How does an antibody grip a surface that mixes hydrophobic side chains with acids and bases? Burying nonpolar surface is generally favorable, but a charge stripped of water needs a partner in return. This largely helical site on general transcription factor IIF subunit 2, from flatworms (Platyhelminthes), posed that problem. All structures and binding effects described here were computed, not measured.

Target: MRREREDVLQDLFKAFERHQYYTFKDLVNLTKQPANYLQEILKEIGVFNSRPPHQNMWELKPEYRHYKEASKD

Starting antibody Fv: VH: EVQLVESGGGLVQPKGSLKLSCAASGFPFSLYAYNWVRQAPGKGLEWVARIEKENGKYVTYYADSVKDRFTISRDDSQSMLYLQMNNLKTEDTAMYYCVRGKGSYWGQGTSVTVSS VL: DIQMTQSPASLSASVGETVTITCRASGNAGGRVAWFQQKQGKSPQLLVYNANTLKDGVPSRFSGSGSGTQYSLKINSLQPEDFGSYYCQHRSYTSATFGGGTKLEIK

Predicted starting complex, target first:
Amino acid sequence: MRREREDVLQDLFKAFERHQYYTFKDLVNLTKQPANYLQEILKEIGVFNSRPPHQNMWELKPEYRHYKEASKD
Amino acid sequence: EVQLVESGGGLVQPKGSLKLSCAASGFPFSLYAYNWVRQAPGKGLEWVARIEKENGKYVTYYADSVKDRFTISRDDSQSMLYLQMNNLKTEDTAMYYCVRGKGSYWGQGTSVTVSS
Amino acid sequence: DIQMTQSPASLSASVGETVTITCRASGNAGGRVAWFQQKQGKSPQLLVYNANTLKDGVPSRFSGSGSGTQYSLKINSLQPEDFGSYYCQHRSYTSATFGGGTKLEIK
Repeated sequence: MRREREDVLQDLFKAFERHQYYTFKDLVNLTKQPANYLQEILKEIGVFNSRPPHQNMWELKPEYRHYKEASKD
Repeated sequence: EVQLVESGGGLVQPKGSLKLSCAASGFPFSLYAYNWVRQAPGKGLEWVARIEKENGKYVTYYADSVKDRFTISRDDSQSMLYLQMNNLKTEDTAMYYCVRGKGSYWGQGTSVTVSS
Repeated sequence: DIQMTQSPASLSASVGETVTITCRASGNAGGRVAWFQQKQGKSPQLLVYNANTLKDGVPSRFSGSGSGTQYSLKINSLQPEDFGSYYCQHRSYTSATFGGGTKLEIK
């Protein structure tokens, strides 16, 4: 059921090009990955917001915000 | 631009040692798994080794033909992948490629010749 | 490890033809099969992964199919740039194996 990490990263980077903030549920639906696996990946590349205005939403860490995984539009 | 550049190949005698390097750039190196793949002259492709992250730790896998002789390693701070090759045999003669993940990017290769 | 028996070993075809290359796995490969193209003197390039998913930027005349032990790469309407060698690969949790390759030559 787990996809290759590279493919999941590509999907996440593409998603964050469209919107800065996502709930965990949205990211599970987008990637179709097991929650524990997705959370492991998100901890490495992202920041979880526990307070308003983007409470309970994930965003990319600053160092990844403009990264585009060698994919085309 | 994603780049993978291998180096460290050369001519070496049987039972000798050689260390290959792969310099990566243009992407966040620490997030990905890496493989070495080799190709003997005029022959097909052979997978050699993989290094990936599982549960926050690096794990390695090897083809039976190189197990206990070769060691894959990485330095995420310098974006470098390595292959230490010990007790080399003539059948290890090949072009060696650095490969990211499922094979989405390959270097141009570095040539290893094991000959008396 | 699952062994991949690739056929044919070589194939001659003309520009505009459609060709099919096959790989038989020694056990159920679970769809974790990829296809690579290698042009003379160049590094391999990924065409298809997970049996039937086309890598971004690969022309749609390439397609992969199969399940279980039987997998195929189809190339519709061959172009001059398609001639070269093709390899299937199975990836498991702990290893990978390549098929023996198919050399696709101009007729």

The prefixes H: and L: mark the antibody's heavy and light chains, and residues without a prefix belong to the target. Numbering is sequential along each chain and follows no antibody scheme. Each trial was built on and compared with the incumbent, the best design up to that point. The first incumbent was the starting Fv, which had no reliably modelled binding mode.

Trial 1, H:S104D in CDR-H3, was predicted to be deleterious. It replaced a small hydroxyl side chain with a carboxylate, which the site's acids might have repelled. Neither design could be placed with confidence, however, so no contact supported that inference.

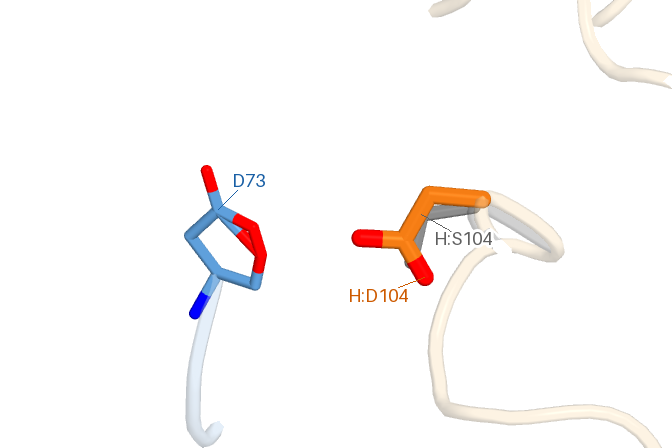
H:S104D near Asp73, with the old binder laid onto the new pose and, as in all close-ups, the old side chain gray, the new one orange and target residues blue. Each close-up shows one of several predicted models, with close polar atoms joined by dashes; the discussion ignores those that don't recur across predictions.

Trial 2, H:P28Y/S104R, was predicted to be neutral. In CDR-H1, H:Tyr28 lay against Tyr64 and Tyr67 and hydrogen-bonded to the Glu63 backbone, while H:Arg104 formed a salt bridge with Glu6. These plausible contacts brought no clear advantage, and the incumbent stayed.

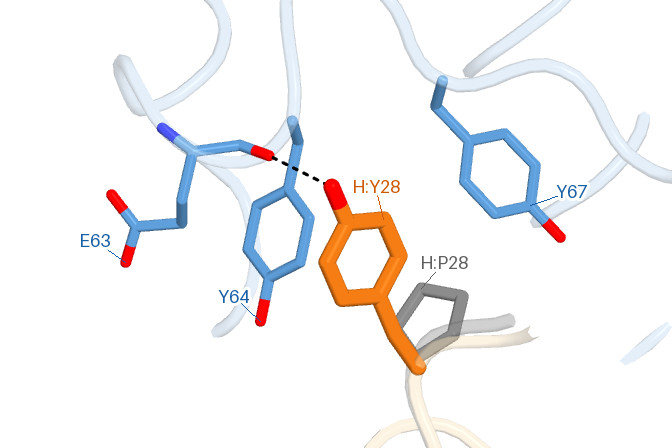
H:P28Y with Glu63, Tyr64 and Tyr67.

In trial 3, H:Y32H in CDR-H1 was expected to leave affinity about unchanged. One polar aromatic ring replaced another, the binding mode remained uncertain, and the substitution was dropped.

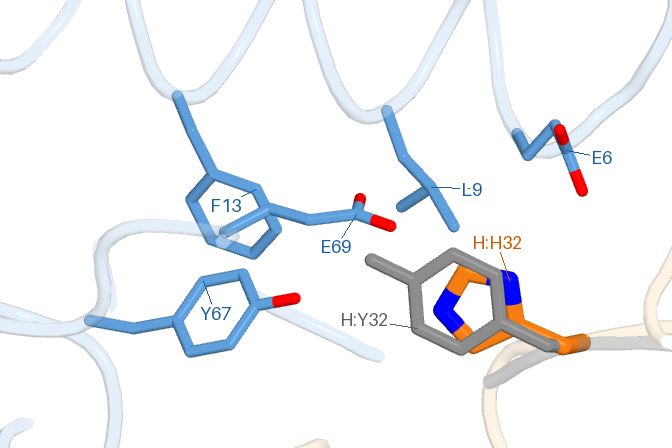
H:Y32H among Glu6, Leu9, Phe13, Tyr67 and Glu69.

Trial 4, H:N55S/L:R91T, came out behind in the prediction. It shortened a polar side chain in CDR-H2 and removed a positive charge from CDR-L3. No dependable structure showed which change mattered.

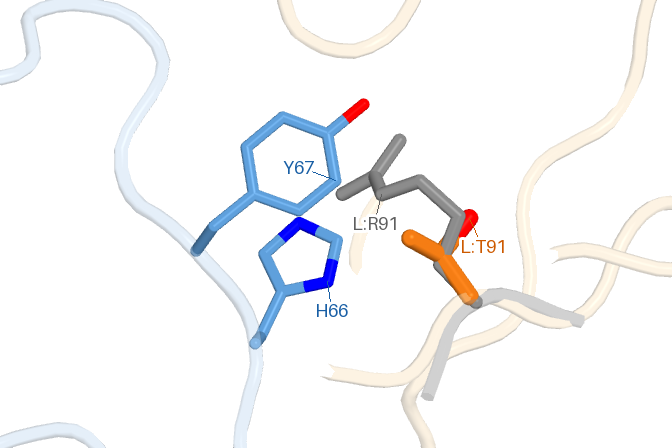
L:R91T near His66 and Tyr67, with the old binder laid onto the new pose.

Trial 5, L:N50Q in CDR-L2, was expected to reduce affinity. The amide was retained on a side chain longer by one methylene, but with both placements uncertain, the loss went unexplained.

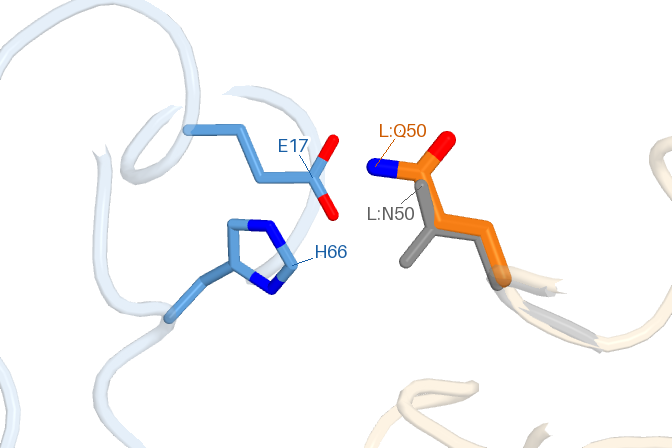
L:N50Q near Glu17 and His66, with the old binder laid onto the new pose.

Trial 6, H:Y32F, was predicted to be beneficial. The complex now had a defined binding mode, with H:Phe32 resting against Glu6 and Leu9. Since histidine had only matched tyrosine, this position probably preferred a ring with no polar group to desolvate. The variant became the incumbent.

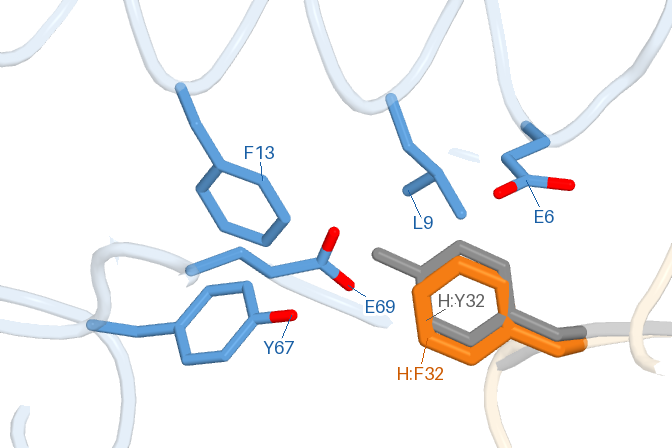
H:Y32F among Glu6, Leu9, Phe13, Tyr67 and Glu69.

Trial 7, H:R100K/K102E in CDR-H3, was predicted to diminish binding sharply. In the incumbent, H:Arg100 formed salt bridges with Glu6 and Glu69, and H:Lys102 with Asp7; the variant could not be docked reliably. Lysine may have been unable to span the acids as a guanidinium group did, and a glutamate near Asp7 invited repulsion. The trial could not separate these effects.

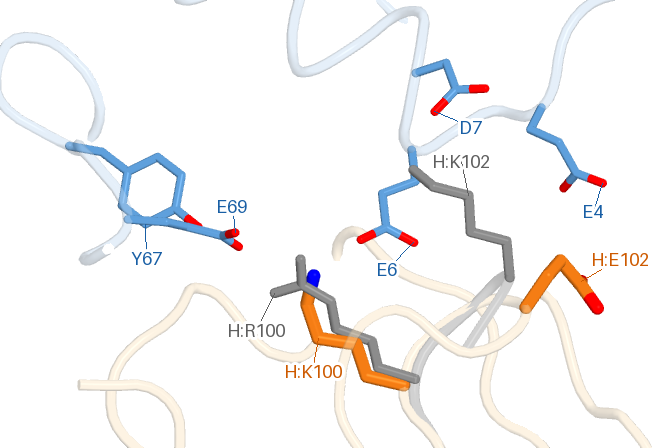
H:R100K/K102E laid onto the earlier pose, with Glu4, Glu6, Asp7, Tyr67 and Glu69.

The variant in trial 8, H:F27L/F32Y in CDR-H1, was expected to be a weaker binder. H:Phe27 had leaned on Tyr67, whereas leucine found no lasting partner, and framework residue H:Val2 lost contact with Glu69. The restored H:Tyr32 still met Glu6 and Leu9 and even added hydrogen bonds to Tyr67 and Glu69. Trial 6 suggested that the hydroxyl was nevertheless a net cost, although the leucine could also have contributed.

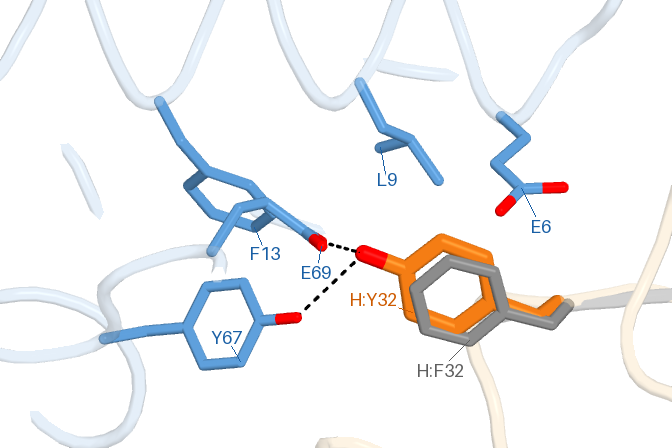
H:F32Y among Glu6, Leu9, Phe13, Tyr67 and Glu69.

Trial 9, H:G26S in CDR-H1, came out level in the prediction. Glycine had only grazed Tyr67, and serine made no persistent contact, as suited a peripheral position. The incumbent was retained.

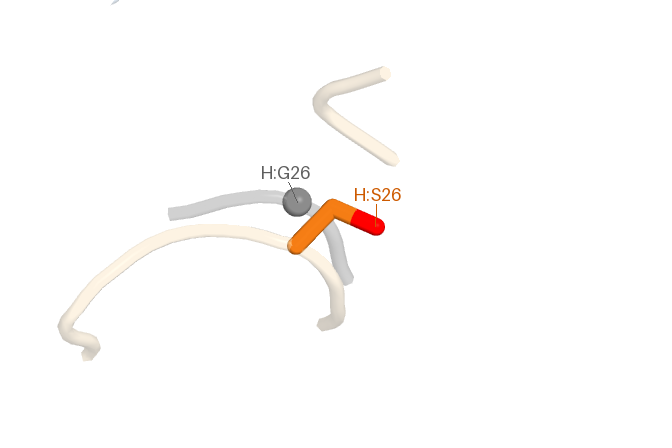
H:G26S, with no target residue close enough to be drawn.

Trial 10, H:E54D/G101S, was expected to enhance affinity. In CDR-H2, H:Glu54 had paired with Arg2, whereas the shorter aspartate sat near the like-charged Glu40, an apparently poor exchange. In CDR-H3, H:Ser101 packed against Glu6, which glycine had merely brushed, and H:Lys102 gained a salt bridge to the same acid. The gains around Glu6 may have outweighed the loss, but neither substitution was tested alone. Both were carried forward.

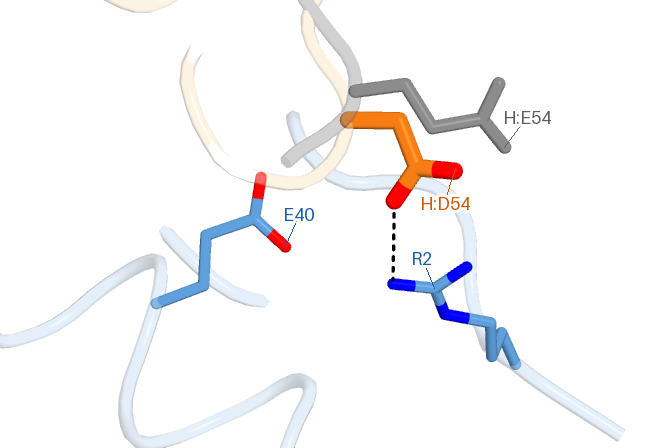
H:E54D with Arg2 and Glu40.

Trial 11, L:D56S in CDR-L2, was predicted to be neutral. Aspartate had lightly touched Gln10, Ser71 and Lys72. Serine made a backbone hydrogen bond with Asp73, which also gained contacts from L:Tyr49 and L:Lys55. Engaging the target's last residue, probably a mobile one, seemed to be worth little, and the substitution was not kept.

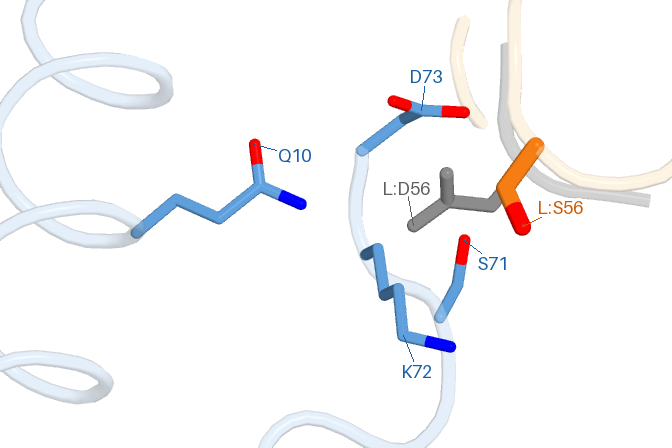
L:D56S with Gln10, Ser71, Lys72 and Asp73.

Trial 12, H:F27D/L31S in CDR-H1, came out far behind in the prediction. H:Leu31 had nestled among Phe13, Glu44, Ile45 and Tyr64, while H:Phe27 by then only skimmed Tyr67 and Glu69. The variant lacked a credible binding mode. Withdrawing leucine from a largely hydrophobic patch was a likely cause, though a new acid near Glu69 might also have hurt.

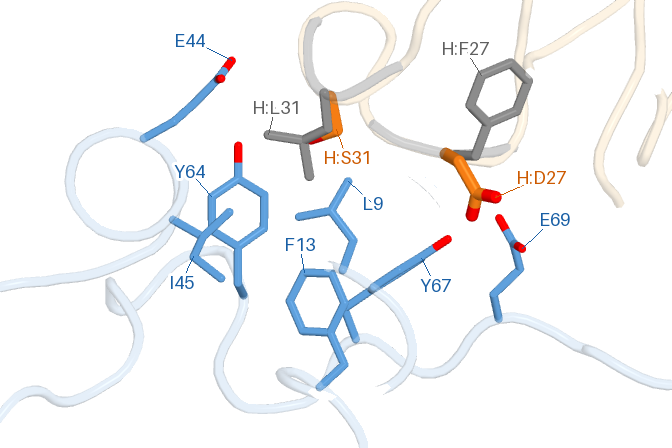
H:F27D/L31S laid onto the earlier pose, with Leu9, Phe13, Glu44, Ile45, Tyr64, Tyr67 and Glu69.

Trial 13, H:L31W/E52D, was predicted to boost binding. The larger indole kept leucine's partners and reached Leu9 and Tyr67 as well. In CDR-H2, H:Asp52 formed a salt bridge with Arg5, where glutamate had made no stable contact.

The surrounding interface also shifted. H:Ser30 hydrogen-bonded to Glu44, H:Arg50 paired with Glu4, and H:Lys53 made a backbone hydrogen bond with Arg5. Meanwhile H:Pro28 left Tyr64, and the salt bridges from H:Lys102 to Glu6 and from L:Arg91 to Glu4 disappeared. Fuller hydrophobic burial and new charge pairing could each have helped, and both substitutions entered the incumbent.

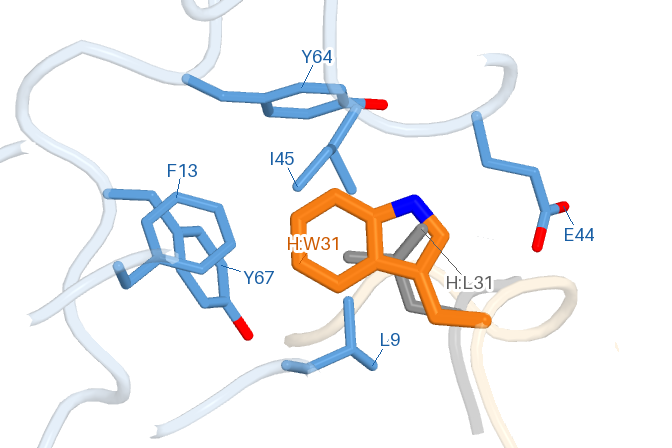
H:L31W among Leu9, Phe13, Glu44, Ile45, Tyr64 and Tyr67.

The variant in trial 14, H:K102M, was expected to be a stronger binder. Lysine had lain against Glu4 and formed a salt bridge with Asp7, whereas methionine scarcely reached Glu4. The contacts therefore did not explain the gain. Possibly the salt bridge had not repaid the cost of desolvating lysine, a cost that an uncharged side chain would largely avoid. Methionine was carried forward.

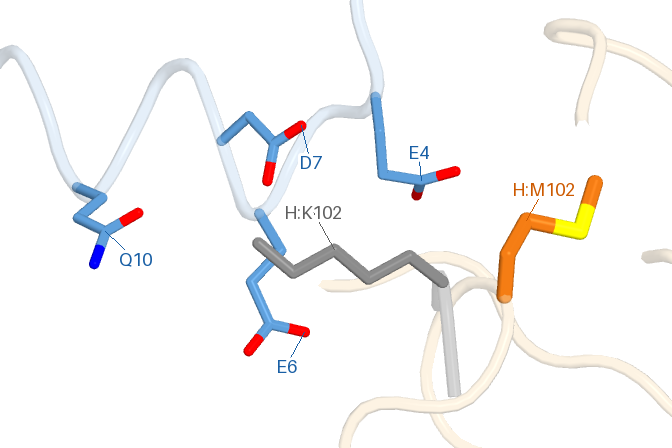
H:K102M with Glu4, Glu6, Asp7 and Gln10.

Trial 15, H:R50N/D54L in CDR-H2, was predicted to be strongly deleterious. In the incumbent, H:Arg50 paired with Glu4, and H:Asp54 had by then come to pair with Arg2. With both charges removed, the antibody had no well-defined position on the target. This suggested that the loop's charge complementarity mattered, without showing which residue mattered more.

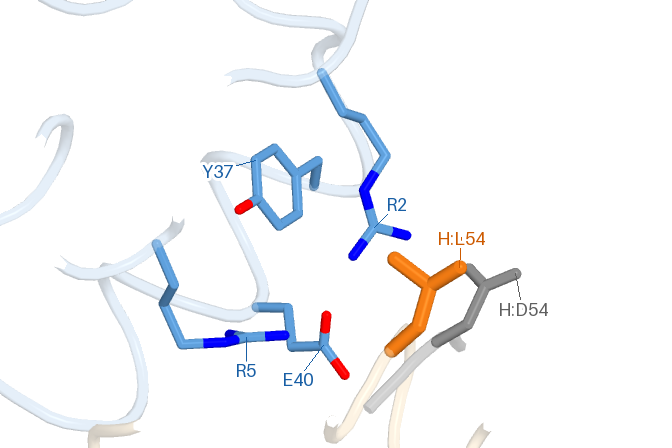
H:D54L laid onto the earlier pose, with Arg2, Arg5, Tyr37 and Glu40.

Trial 16, H:W31F/S101Y, was expected to reduce affinity greatly. H:Trp31 had covered the hydrophobic patch, and H:Ser101 had fitted against Glu4 and Glu6, hydrogen-bonding to the latter. No trustworthy complex emerged for the variant. Phenylalanine offered less surface, but leucine had been tolerated there, so crowding by tyrosine at H:101 was a plausible, unproven explanation.

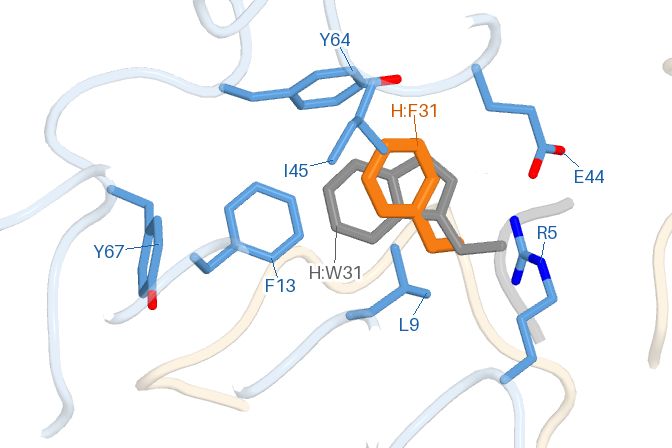
H:W31F with Arg5, Leu9, Phe13, Glu44, Ile45, Tyr64 and Tyr67.

The best design overall was that of trial 14, carrying H:L31W/Y32F/E52D/E54D/G101S/K102M and an unchanged light chain. It came out far ahead of the starting Fv in the prediction, with a confidently modelled interface.

Final design: VH: EVQLVESGGGLVQPKGSLKLSCAASGFPFSWFAYNWVRQAPGKGLEWVARIDKDNGKYVTYYADSVKDRFTISRDDSQSMLYLQMNNLKTEDTAMYYCVRSMGSYWGQGTSVTVSS VL: DIQMTQSPASLSASVGETVTITCRASGNAGGRVAWFQQKQGKSPQLLVYNANTLKDGVPSRFSGSGSGTQYSLKINSLQPEDFGSYYCQHRSYTSATFGGGTKLEIK

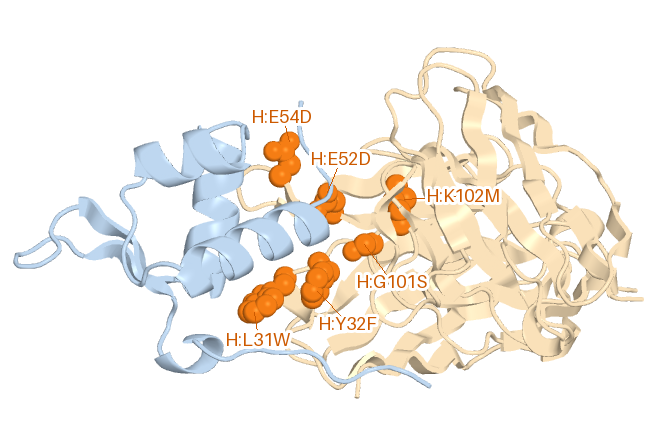
The whole final complex, with the target pale blue, the binder pale orange and side chains that differ from the start as orange spheres.

The predictions favored a hydrophobic center bordered by matched charges, supplied almost entirely by the heavy chain; the light chain added a hydrogen bond from L:Tyr49 to Gln10. At the center, they favored a large aromatic side chain at H:31, over Leu9, Phe13, Ile45, Tyr64 and Tyr67, and a nonpolar ring at H:32. In CDR-H2, the preferred design presented short acids at H:52 and H:54 to the basic patch of Arg2 and Arg5, with H:Arg50 facing Glu4 and H:Lys53 facing Glu44. In CDR-H3, it used arginine at H:100 for Glu6 and Glu69, small hydroxyl side chains at H:101 and H:104 for Glu6, and uncharged methionine at H:102. Among the retained substitutions, only H:Y32F and H:K102M were tested alone.

The predictions disfavored variants that added acids to CDR-H3, stripped hydrophobic side chains from CDR-H1, neutralized the paired charges of CDR-H2, or combined a smaller ring at H:31 with bulk at H:101. Most of those lessons came from double substitutions. Extra contacts at the target's C-terminus brought no clear predicted benefit.